Substitutions at a nanobody interface with a bacterial RNA 2',3'-cyclic phosphodiesterase

The most distinctive feature of this site is a lysine on a target helix, which the binder meets with both acidic and aromatic side chains. The target is the RNA 2',3'-cyclic phosphodiesterase of Microbulbifer thermotolerans, and the sequence shown may be one domain of it. The binder is a nanobody, a single antibody domain whose three loops (CDR1 to CDR3) usually make most of the contact. Structures and outcomes alike are computed here; none has been measured.

Target sequence: MQKKPKELDKGISRLFIGVRPDQDTQQRLDELVEQCRQQLGTKKCKQVRWTKPENRHLTLAFLGATPDKLIPLIREQLTQIGSYLPACCGQINSIASFPHPHSPGLAAELANNPDLQRMHETCRQLMLSLDMKPESAAFRPHFTLARSRNGFAELSPQVLNITVSLGNITLYKSHTSQAGSRYSSLFAIELEGSR
Starting nanobody: QVQLVESGGGVVQTGDSLMLSCTVSGHTSNIIFMGWFRQTPRKQREFVAAIDVDDGSTIYGNSVKGRFTVSRDNAKNMVYLRMNSLKPEDTAVYFCAVLKLTGETDDLDNYKFYWGQGTQVTVSS

Structure prediction before any mutation:
Amino acid sequence: MQKKPKELDKGISRLFIGVRPDQDTQQRLDELVEQCRQQLGTKKCKQVRWTKPENRHLTLAFLGATPDKLIPLIREQLTQIGSYLPACCGQINSIASFPHPHSPGLAAELANNPDLQRMHETCRQLMLSLDMKPESAAFRPHFTLARSRNGFAELSPQVLNITVSLGNITLYKSHTSQAGSRYSSLFAIELEGSR
Amino acid sequence: QVQLVESGGGVVQTGDSLMLSCTVSGHTSNIIFMGWFRQTPRKQREFVAAIDVDDGSTIYGNSVKGRFTVSRDNAKNMVYLRMNSLKPEDTAVYFCAVLKLTGETDDLDNYKFYWGQGTQVTVSS
């Protein structure tokens, strides 16, 4: 069995495709976070790791460990997608523990609608077109807002109806350290009608 | 500047095989991938297949995997697409393409695709 070359390991990035929240969406998410902080109280908030605004995103597809040489092909395919995929709106309909009631994550979850489903499915087809394996889990669009080891039982689930604009598809690179995760945008496509 | 010339397109029947060829000439240094895309009217350009010029590894679009084979002739700077078990859905203009690193750094903006003029493949039922 041949030894794995070190340069292939160094030439690999952890990637995903998502939507970067625009300024109006960030303001709505900031307001939701402040409401949550008030309900949790000062003592609990010290135990919460709040997602930095620059890290907030709606994930459309996880690509995972991907050779860097494929990034230009991914860019070409995303550019083609941008020529026909329209911007859409989503509706945040809840803020609660995610994915399950006792999970350590807190998310603003969006109603799944045909336009969001099309964005997600288009990204899955991109992965298949490049011989990648998409995840099989059901699509649940959301913005992660926080994590806490002890969960968020102190929050009452809320039914919301907040409209947000979803006007880009962004290729993200994940950077993980002891300080947590950080995401950089390698490439972004503005969708038609997002302006 | 790199130049790409396709040949081998035509009209065939469902189930037939066809081979496309592409001659790559001119400024051929720093080519990363050679490959094929296709496009029908009213649809976006679709990735078909590519071959890495350094290690010979191949990538295939899901709709063609198992039916199409990409290969190259290093000595002649040619890339081929052998298409087997053709379906009416494979009807398209097929473009030869190369991905080339054009700048001094490996910034994503320095990776550029170059395209041939395209060759028509029509698969009749």
């Amino acid at each position: 069995m041949q030894k794995k070359p070190k340069e292939l390991d160094k030439g690999i990035s952890r990637l995903f495709i998502g939507v970067r929240p625009d300024q109006d969406t960030q303001q709505r998410l900031d307001e939701l976070v402040e409401q949550c902080r008030q309900q949790l109280g000062t003592k609990k908030c010290k135990q919460v790791r709040w997602t930095k605004p620059e890290n907030r995103h709606l994930t459309l597809a996880f690509l995972g460990a991907t050779p860097d040489k494929l990034i230009p092909l991914i860019r070409e395919q995303l550019t083609q997608i941008g020529s026909y995929l329209p911007a859409c709106c989503g509706q945040i309909n809840s803020i609660a523990s995610f994915p399950h009631p006792h999970s350590p994550g807190l998310a603003a979850e969006l109603a799944n609608n045909p336009d969001l489903q099309r964005m997600h499915e288009t990204c899955r087809q991109l992965m298949l077109s490049l011989d990648m394996k998409p995840e099989s889990a059901a699509f649940r669009p959301h913005f992660t807002l926080a994590r806490s080891r002890n969960g968020f039982a102190e929050l009452s689930p809320q039914v919301l109806n907040i409209t947000v604009s979803l006007g880009n598809i962004t290729l993200y690179k994940s950077h993980t350290s002891q300080a947590g995760s950080r995401y950089s945008s390698l490439f972004a496509i503005e969708l038609e009608g997002s302006r | 500047q790199v130049q790409l010339v396709e040949s081998g397109g035509g009209v065939v029947q469902t189930g037939d095989s066809l081979m496309l060829s592409c001659t790559v000439s001119g400024h051929t240094s720093n080519i990363i991938f050679m490959g094929w895309f296709r496009q029908t009217p009213r649809k976006q350009r679709e990735f078909v297949a590519a071959i890495d010029v350094d290690d010979g590894s191949t990538i295939y679009g899901n709709s063609v995997k198992g039916r199409f084979t990409v290969s190259r002739d290093n000595a002649k700077n040619m890339v081929y697409l052998r298409m087997n078990s053709l379906k009416p859905e494979d009807t398209a203009v097929y473009f030869c393409a190369v991905l080339k690193l054009t700048g001094e750094t490996d910034d994503l903006d320095n990776y550029k695709f170059y395209w041939g003029q395209g060759t028509q493949v029509t698969v009749s039922s």

Residues are numbered sequentially along each chain, not by an antibody scheme. The lysine is target K69. In the starting model, binder D52 and D55 (CDR2) form salt bridges with it, and F33 (CDR1) packs against it. Further along the same helix, L99, L108, Y111 and F113 (CDR3) cover a patch that includes P72 and L73. Binder framework residues also take part: R45 pairs with target E76, and K65 pairs with D131. Each trial below is compared with the working design, meaning the best design so far.

1. The first trial makes the substitution E104->P in CDR3. In the starting design, E104 has no steady contact with the target. The modelled interface improves, and P104 enters the working design. The proline touches nothing steadily either, and L108 no longer packs on target P72. The contacts therefore do not explain the gain.

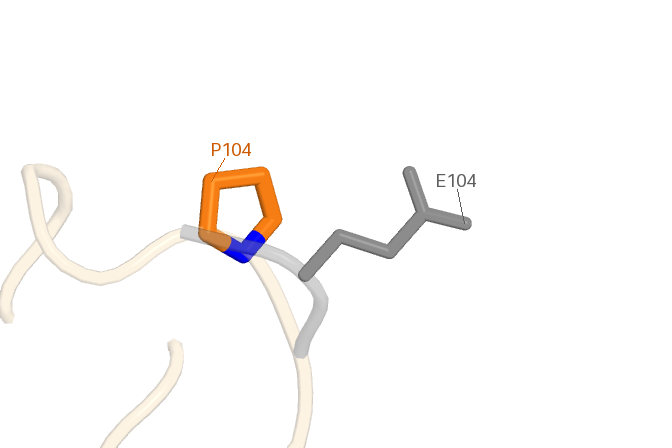
Close-up of E104->P, with the old side chain in gray and the new one in orange; no target residue lies close enough to be drawn. These views use one predicted model apiece and draw its polar contacts as dashes; the text goes by what most predictions agree on, which may be fewer bonds.

2. The next substitution is F113->L, also in CDR3. F113 packs on target P72, L73 and E76, joining the greasy part of the helix to its acidic neighbour. With leucine the modelled interface deteriorates greatly, and F113 stays. No reliable pose emerges for the variant, so its contacts cannot be read. Leucine is smaller and lacks an aromatic ring, and it probably fills this patch less well.

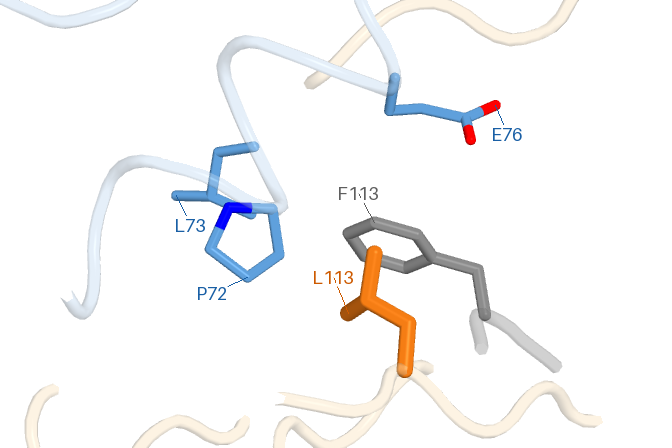
Close-up of F113->L with target residues P72, L73 and E76.

3. Trial 3 joins two CDR3 substitutions, L108->Q/Y111->D. L108 packs on target I71 and gives a backbone hydrogen bond to R75, while Y111 packs on P72. A large deterioration is predicted, and the working design is unchanged. The model does not settle on a trustworthy pose. Placing a polar and a charged side chain against a largely nonpolar patch is a likely cause, but the trial cannot divide the blame between them.

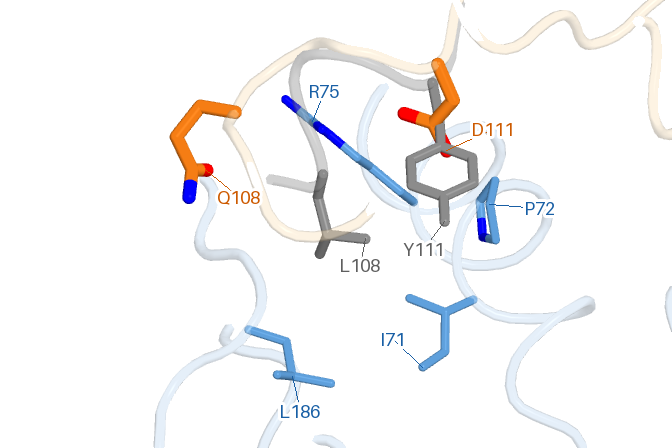
Close-up of L108->Q/Y111->D, the variant laid onto the earlier design's pose, with target residues I71, P72, R75 and L186.

4. Trial 4 turns to CDR1 with F33->D. The phenylalanine packs on target K69, so the substitution offers an acid where a lysine is close by. The modelled interface nevertheless becomes far worse, and F33 is kept. The nanobody adopts a different pose, in which D33 packs on and forms a salt bridge with another lysine, K3. One new charge pair apparently does not make up for the arrangement that is lost.

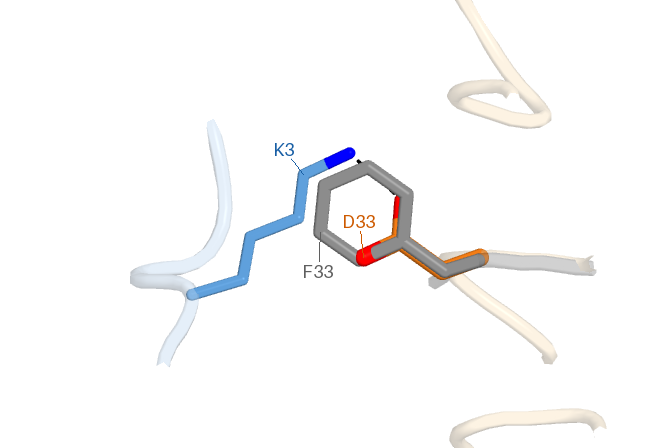
Close-up of F33->D, the old binder laid onto the new pose, with target residue K3.

5. In trial 5 the substitution is D106->G, in a part of CDR3 where the aspartate has no steady contact with the target. The prediction hardly moves, and D106 remains in the working design. Glycine, which has no side chain, makes no steady contact either. On this background, the acid seems to contribute little.

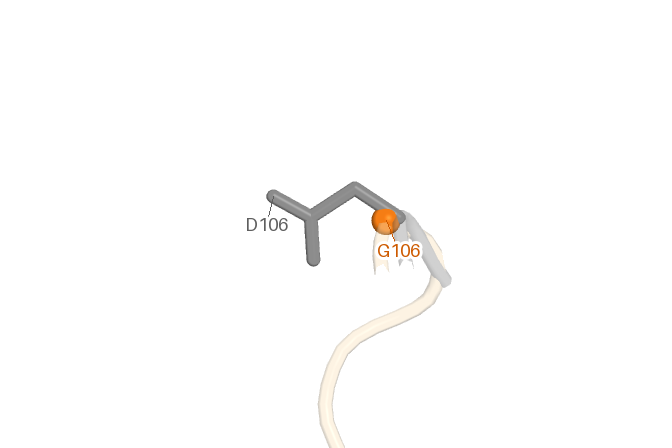
Close-up of D106->G; no target residue lies close enough to be drawn.

6. Trial 6 pairs F33->V in CDR1 with L99->F in CDR3. F33 packs on target K69 and L99 on P72, so one side chain shrinks while the other grows. The outcome is a large predicted loss, and neither substitution is carried forward. Without a dependable pose, the new contacts remain unknown. The swap may upset how the two loops fill the surface, though the fault could lie with either residue.

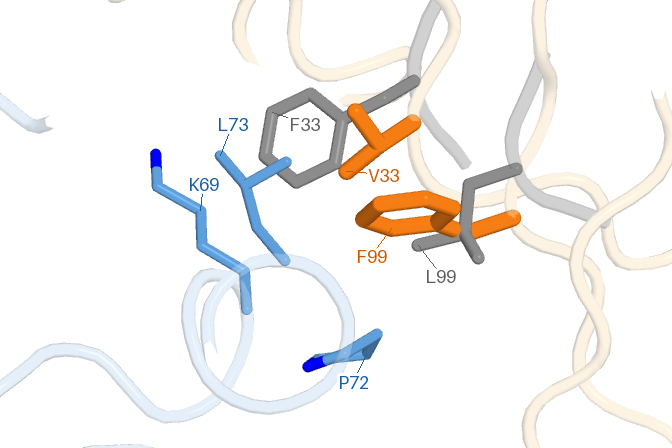
Close-up of F33->V/L99->F with target residues K69, P72 and L73.

7. Trial 7 combines S57->R in CDR2 with L99->A in CDR3. S57 only grazes target K69, whereas L99 packs on P72. The modelled interface deteriorates, though less severely than in the trial before, and the working design stands. A99 still packs on P72, but R57 finds no steady partner. Around them, D54 replaces D55 in the salt bridge with K69, K65 no longer packs on D131, and L108 loses its backbone hydrogen bond to R75. A second positive charge near K69 is plausibly unwelcome, although the smaller A99 may also contribute.

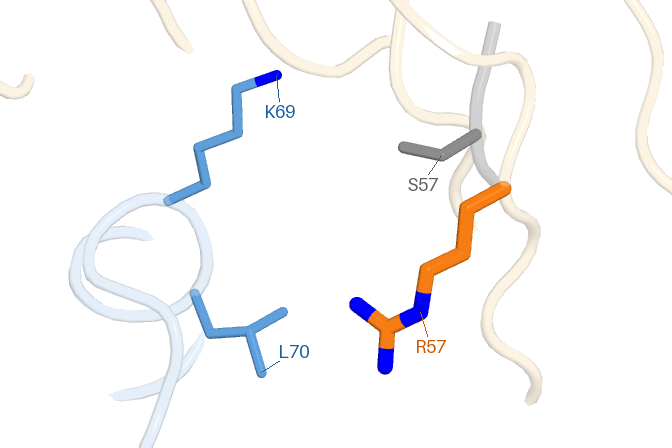
Close-up of S57->R with target residues K69 and L70.

8. Trial 8 tests Y111->I alone. This CDR3 tyrosine packs on target P72, and isoleucine keeps some greasy bulk while giving up the ring and its hydroxyl. The predicted result is far worse, so Y111 is retained. Once more no pose can be trusted. The lost aromatic surface against the proline is a reasonable suspect, at least for this way of docking.

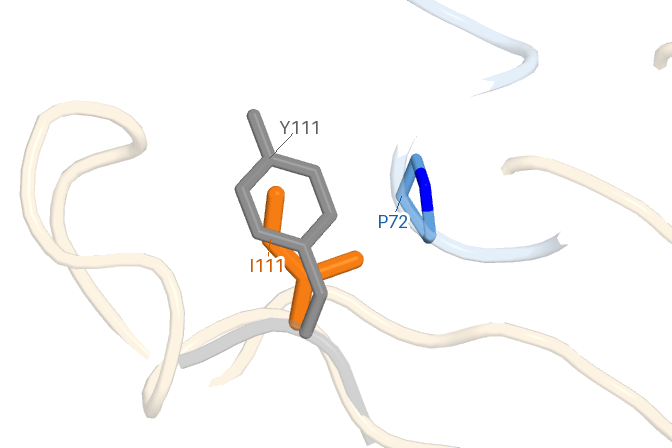
Close-up of Y111->I, the variant laid onto the earlier design's pose, with target residue P72.

9. In CDR2, trial 9 makes the substitution I59->L. I59 lightly touches target L70, L73 and L130. With leucine the modelled interface improves, and L59 joins P104 in the working design. L59 now packs on L130 and D131. Nearby, N62 gains a hydrogen bond to the backbone of Q125 and K65 one to the backbone of L128, while F47 exchanges L130 for Q77 and K65 no longer packs on D131. The two side chains are equal in size and greasiness, so the benefit probably comes from leucine's different shape.

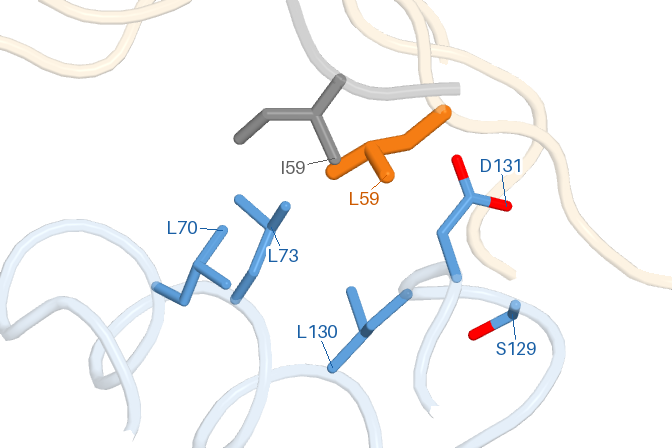
Close-up of I59->L with target residues L70, L73, S129, L130 and D131.

10. Trial 10 lengthens an acid in CDR2, D52->E. D52 forms a salt bridge with target K69, and glutamate carries the same charge on a side chain one carbon longer. The modelled interface deteriorates greatly, and D52 stays. E52 still pairs with K69 and packs on it as well, so the listed contacts do not account for the loss. The extra length may fit poorly here.

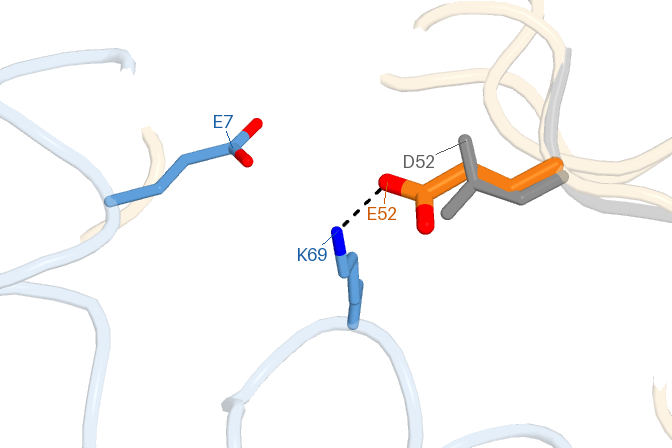
Close-up of D52->E with target residues E7 and K69.

11. Trial 11 returns to CDR1 with F33->I. In the current working design, F33 packs on target K69, L70 and L73. Isoleucine brings a large predicted loss and is not adopted. I33 only brushes K69. Framework residues shift their contacts: R45 gains a salt bridge with E76, F37 moves from E76 to L73, F47 from Q77 to L130, and Q44 leaves S83. The smaller, non-aromatic side chain probably covers too little of the helix, and the framework gains do not compensate.

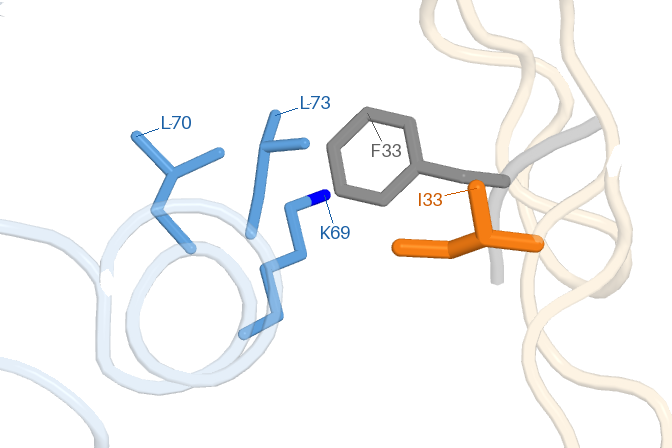
Close-up of F33->I with target residues K69, L70 and L73.

12. Trial 12 applies F33->K/Y111->T, removing an aromatic residue from CDR1 and another from CDR3. F33 packs on target K69, L70 and L73, and Y111 on P72. The modelled interface is essentially level with that of the working design, which is kept. Neither K33 nor T111 has a steady contact, and the nanobody sits in a different pose. The two aromatics therefore seem to matter to one way of docking, not to every possible one.

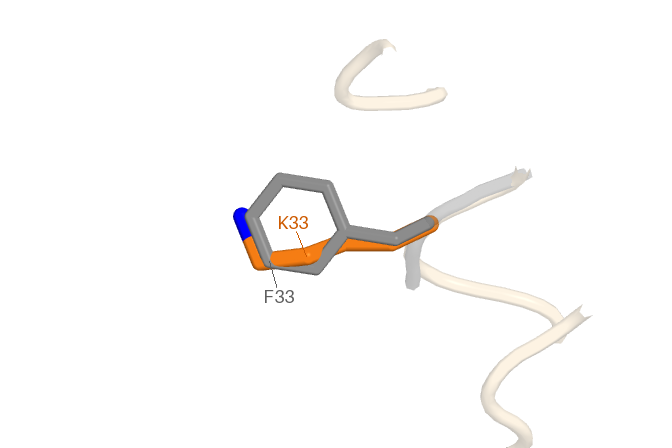
Close-up of F33->K, the old binder laid onto the new pose; no target residue lies close enough to be drawn.

13. Trial 13 joins D54->Y in CDR2 to P104->E in CDR3, the latter restoring the starting residue. Neither D54 nor P104 has a steady contact. The modelled interface improves, and both substitutions enter the working design. Y54 lightly touches target P5, while E104 stays free. The pose shifts, Q44 stops packing on S83, and N62 loses its hydrogen bond to the backbone of Q125. Tyrosine may suit the surface near P5, but the gain cannot be assigned to it alone.

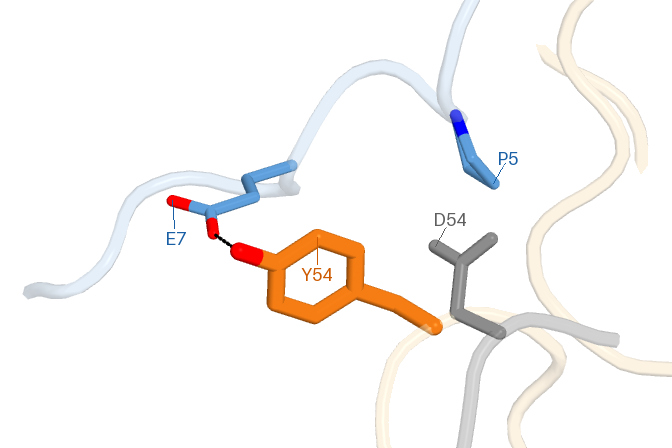
Close-up of D54->Y with target residues P5 and E7.

14. Trial 14 makes the substitutions Y54->V in CDR2 and L108->M in CDR3. Y54 lightly touches target P5, and L108 packs on I71, P72 and R75, with a backbone hydrogen bond to R75. The prediction falls sharply, and neither substitution is kept. V54 has no steady contact. M108 packs on I71, R75 and F187, leaving P72 and the hydrogen bond behind as the pose shifts. Lost contact around P72 may contribute, though the trial does not separate the two changes.

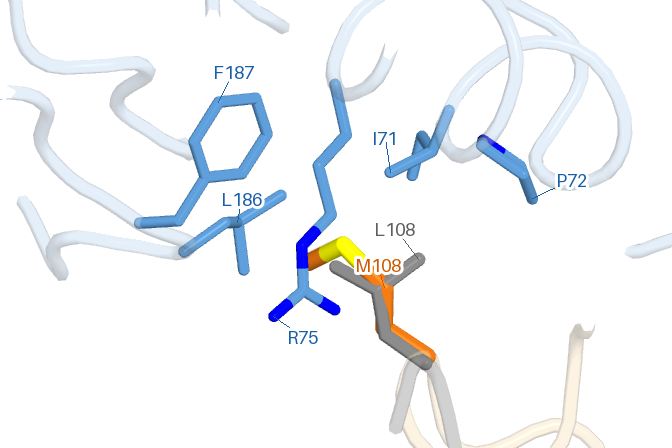
Close-up of L108->M with target residues I71, P72, R75, L186 and F187.

15. Trial 15 repeats D106->G on the present background, where D106 lightly touches target K6 and E7. This time the modelled interface improves, and G106 is adopted. The glycine makes no steady contact, but the pose shifts: I32 packs on K69, F33 on L73 and Q44 on Q80, while Q44 leaves Y84, R45 leaves Q80 and F47 leaves S129. Contacts are exchanged more than added, so they do not fully explain the gain. The effect of this substitution evidently depends on its surroundings.

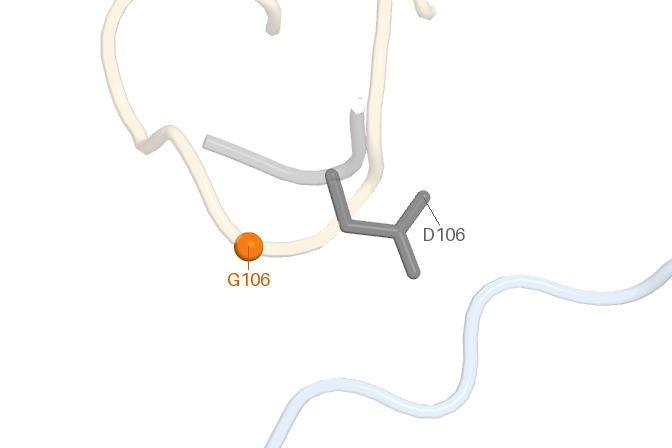
Close-up of D106->G, the old binder laid onto the new pose; no target residue lies close enough to be drawn.

The design from trial 15 is the overall best, and its predicted binding is far better than that of the starting nanobody. It differs from the start by D54->Y, I59->L and D106->G, with E104 back in place.

Final nanobody: QVQLVESGGGVVQTGDSLMLSCTVSGHTSNIIFMGWFRQTPRKQREFVAAIDVYDGSTLYGNSVKGRFTVSRDNAKNMVYLRMNSLKPEDTAVYFCAVLKLTGETGDLDNYKFYWGQGTQVTVSS

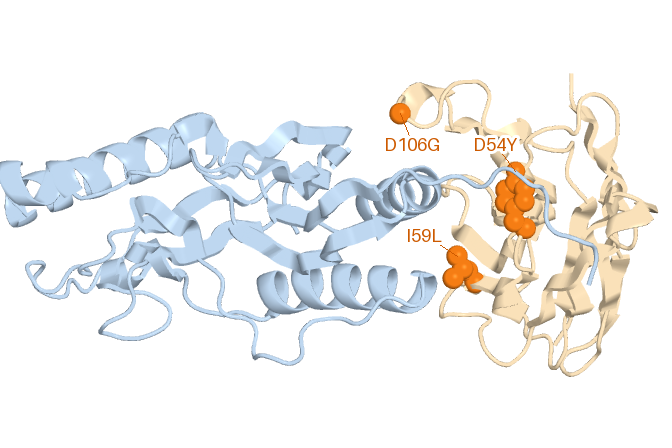
The whole final complex, with the target in pale blue, the binder in pale orange and the side chains that differ from the start as orange spheres.

What this target wants from a binder, as far as the predictions go, is an aromatic and greasy surface along the helix from D68 to E76, with well-placed charges at its edges. At binder position 33 they favor phenylalanine, which packs on K69, L70 and L73. Aspartate and isoleucine each fare far worse, as does valine in a pair, while lysine holds level only alongside T111 and in another pose. Position 113 favors phenylalanine over leucine against P72, L73 and E76. Position 111 favors tyrosine over isoleucine; in the final model it packs on P72 and hydrogen-bonds to D9.

Leucine is the safer choice at positions 99 and 108, although every alternative there was tried together with another substitution. Position 52 favors aspartate: glutamate keeps the salt bridge with K69 and still does far worse, so the right charge is not enough. In the framework, R45 pairs with E76 in the final model, a contact worth preserving though never tested by substitution.

At the rim, leucine is favored at 59, beside L130 and D131. Tyrosine at 54 packs on P5 and L8 in the final model, but its benefit is not isolated. Glycine at 106 helps on one background and is neutral on another, and position 104 shows no settled preference. The predictions advise against trimming the central aromatics, placing acids against the greasy patch, or judging a substitution by a single salt bridge.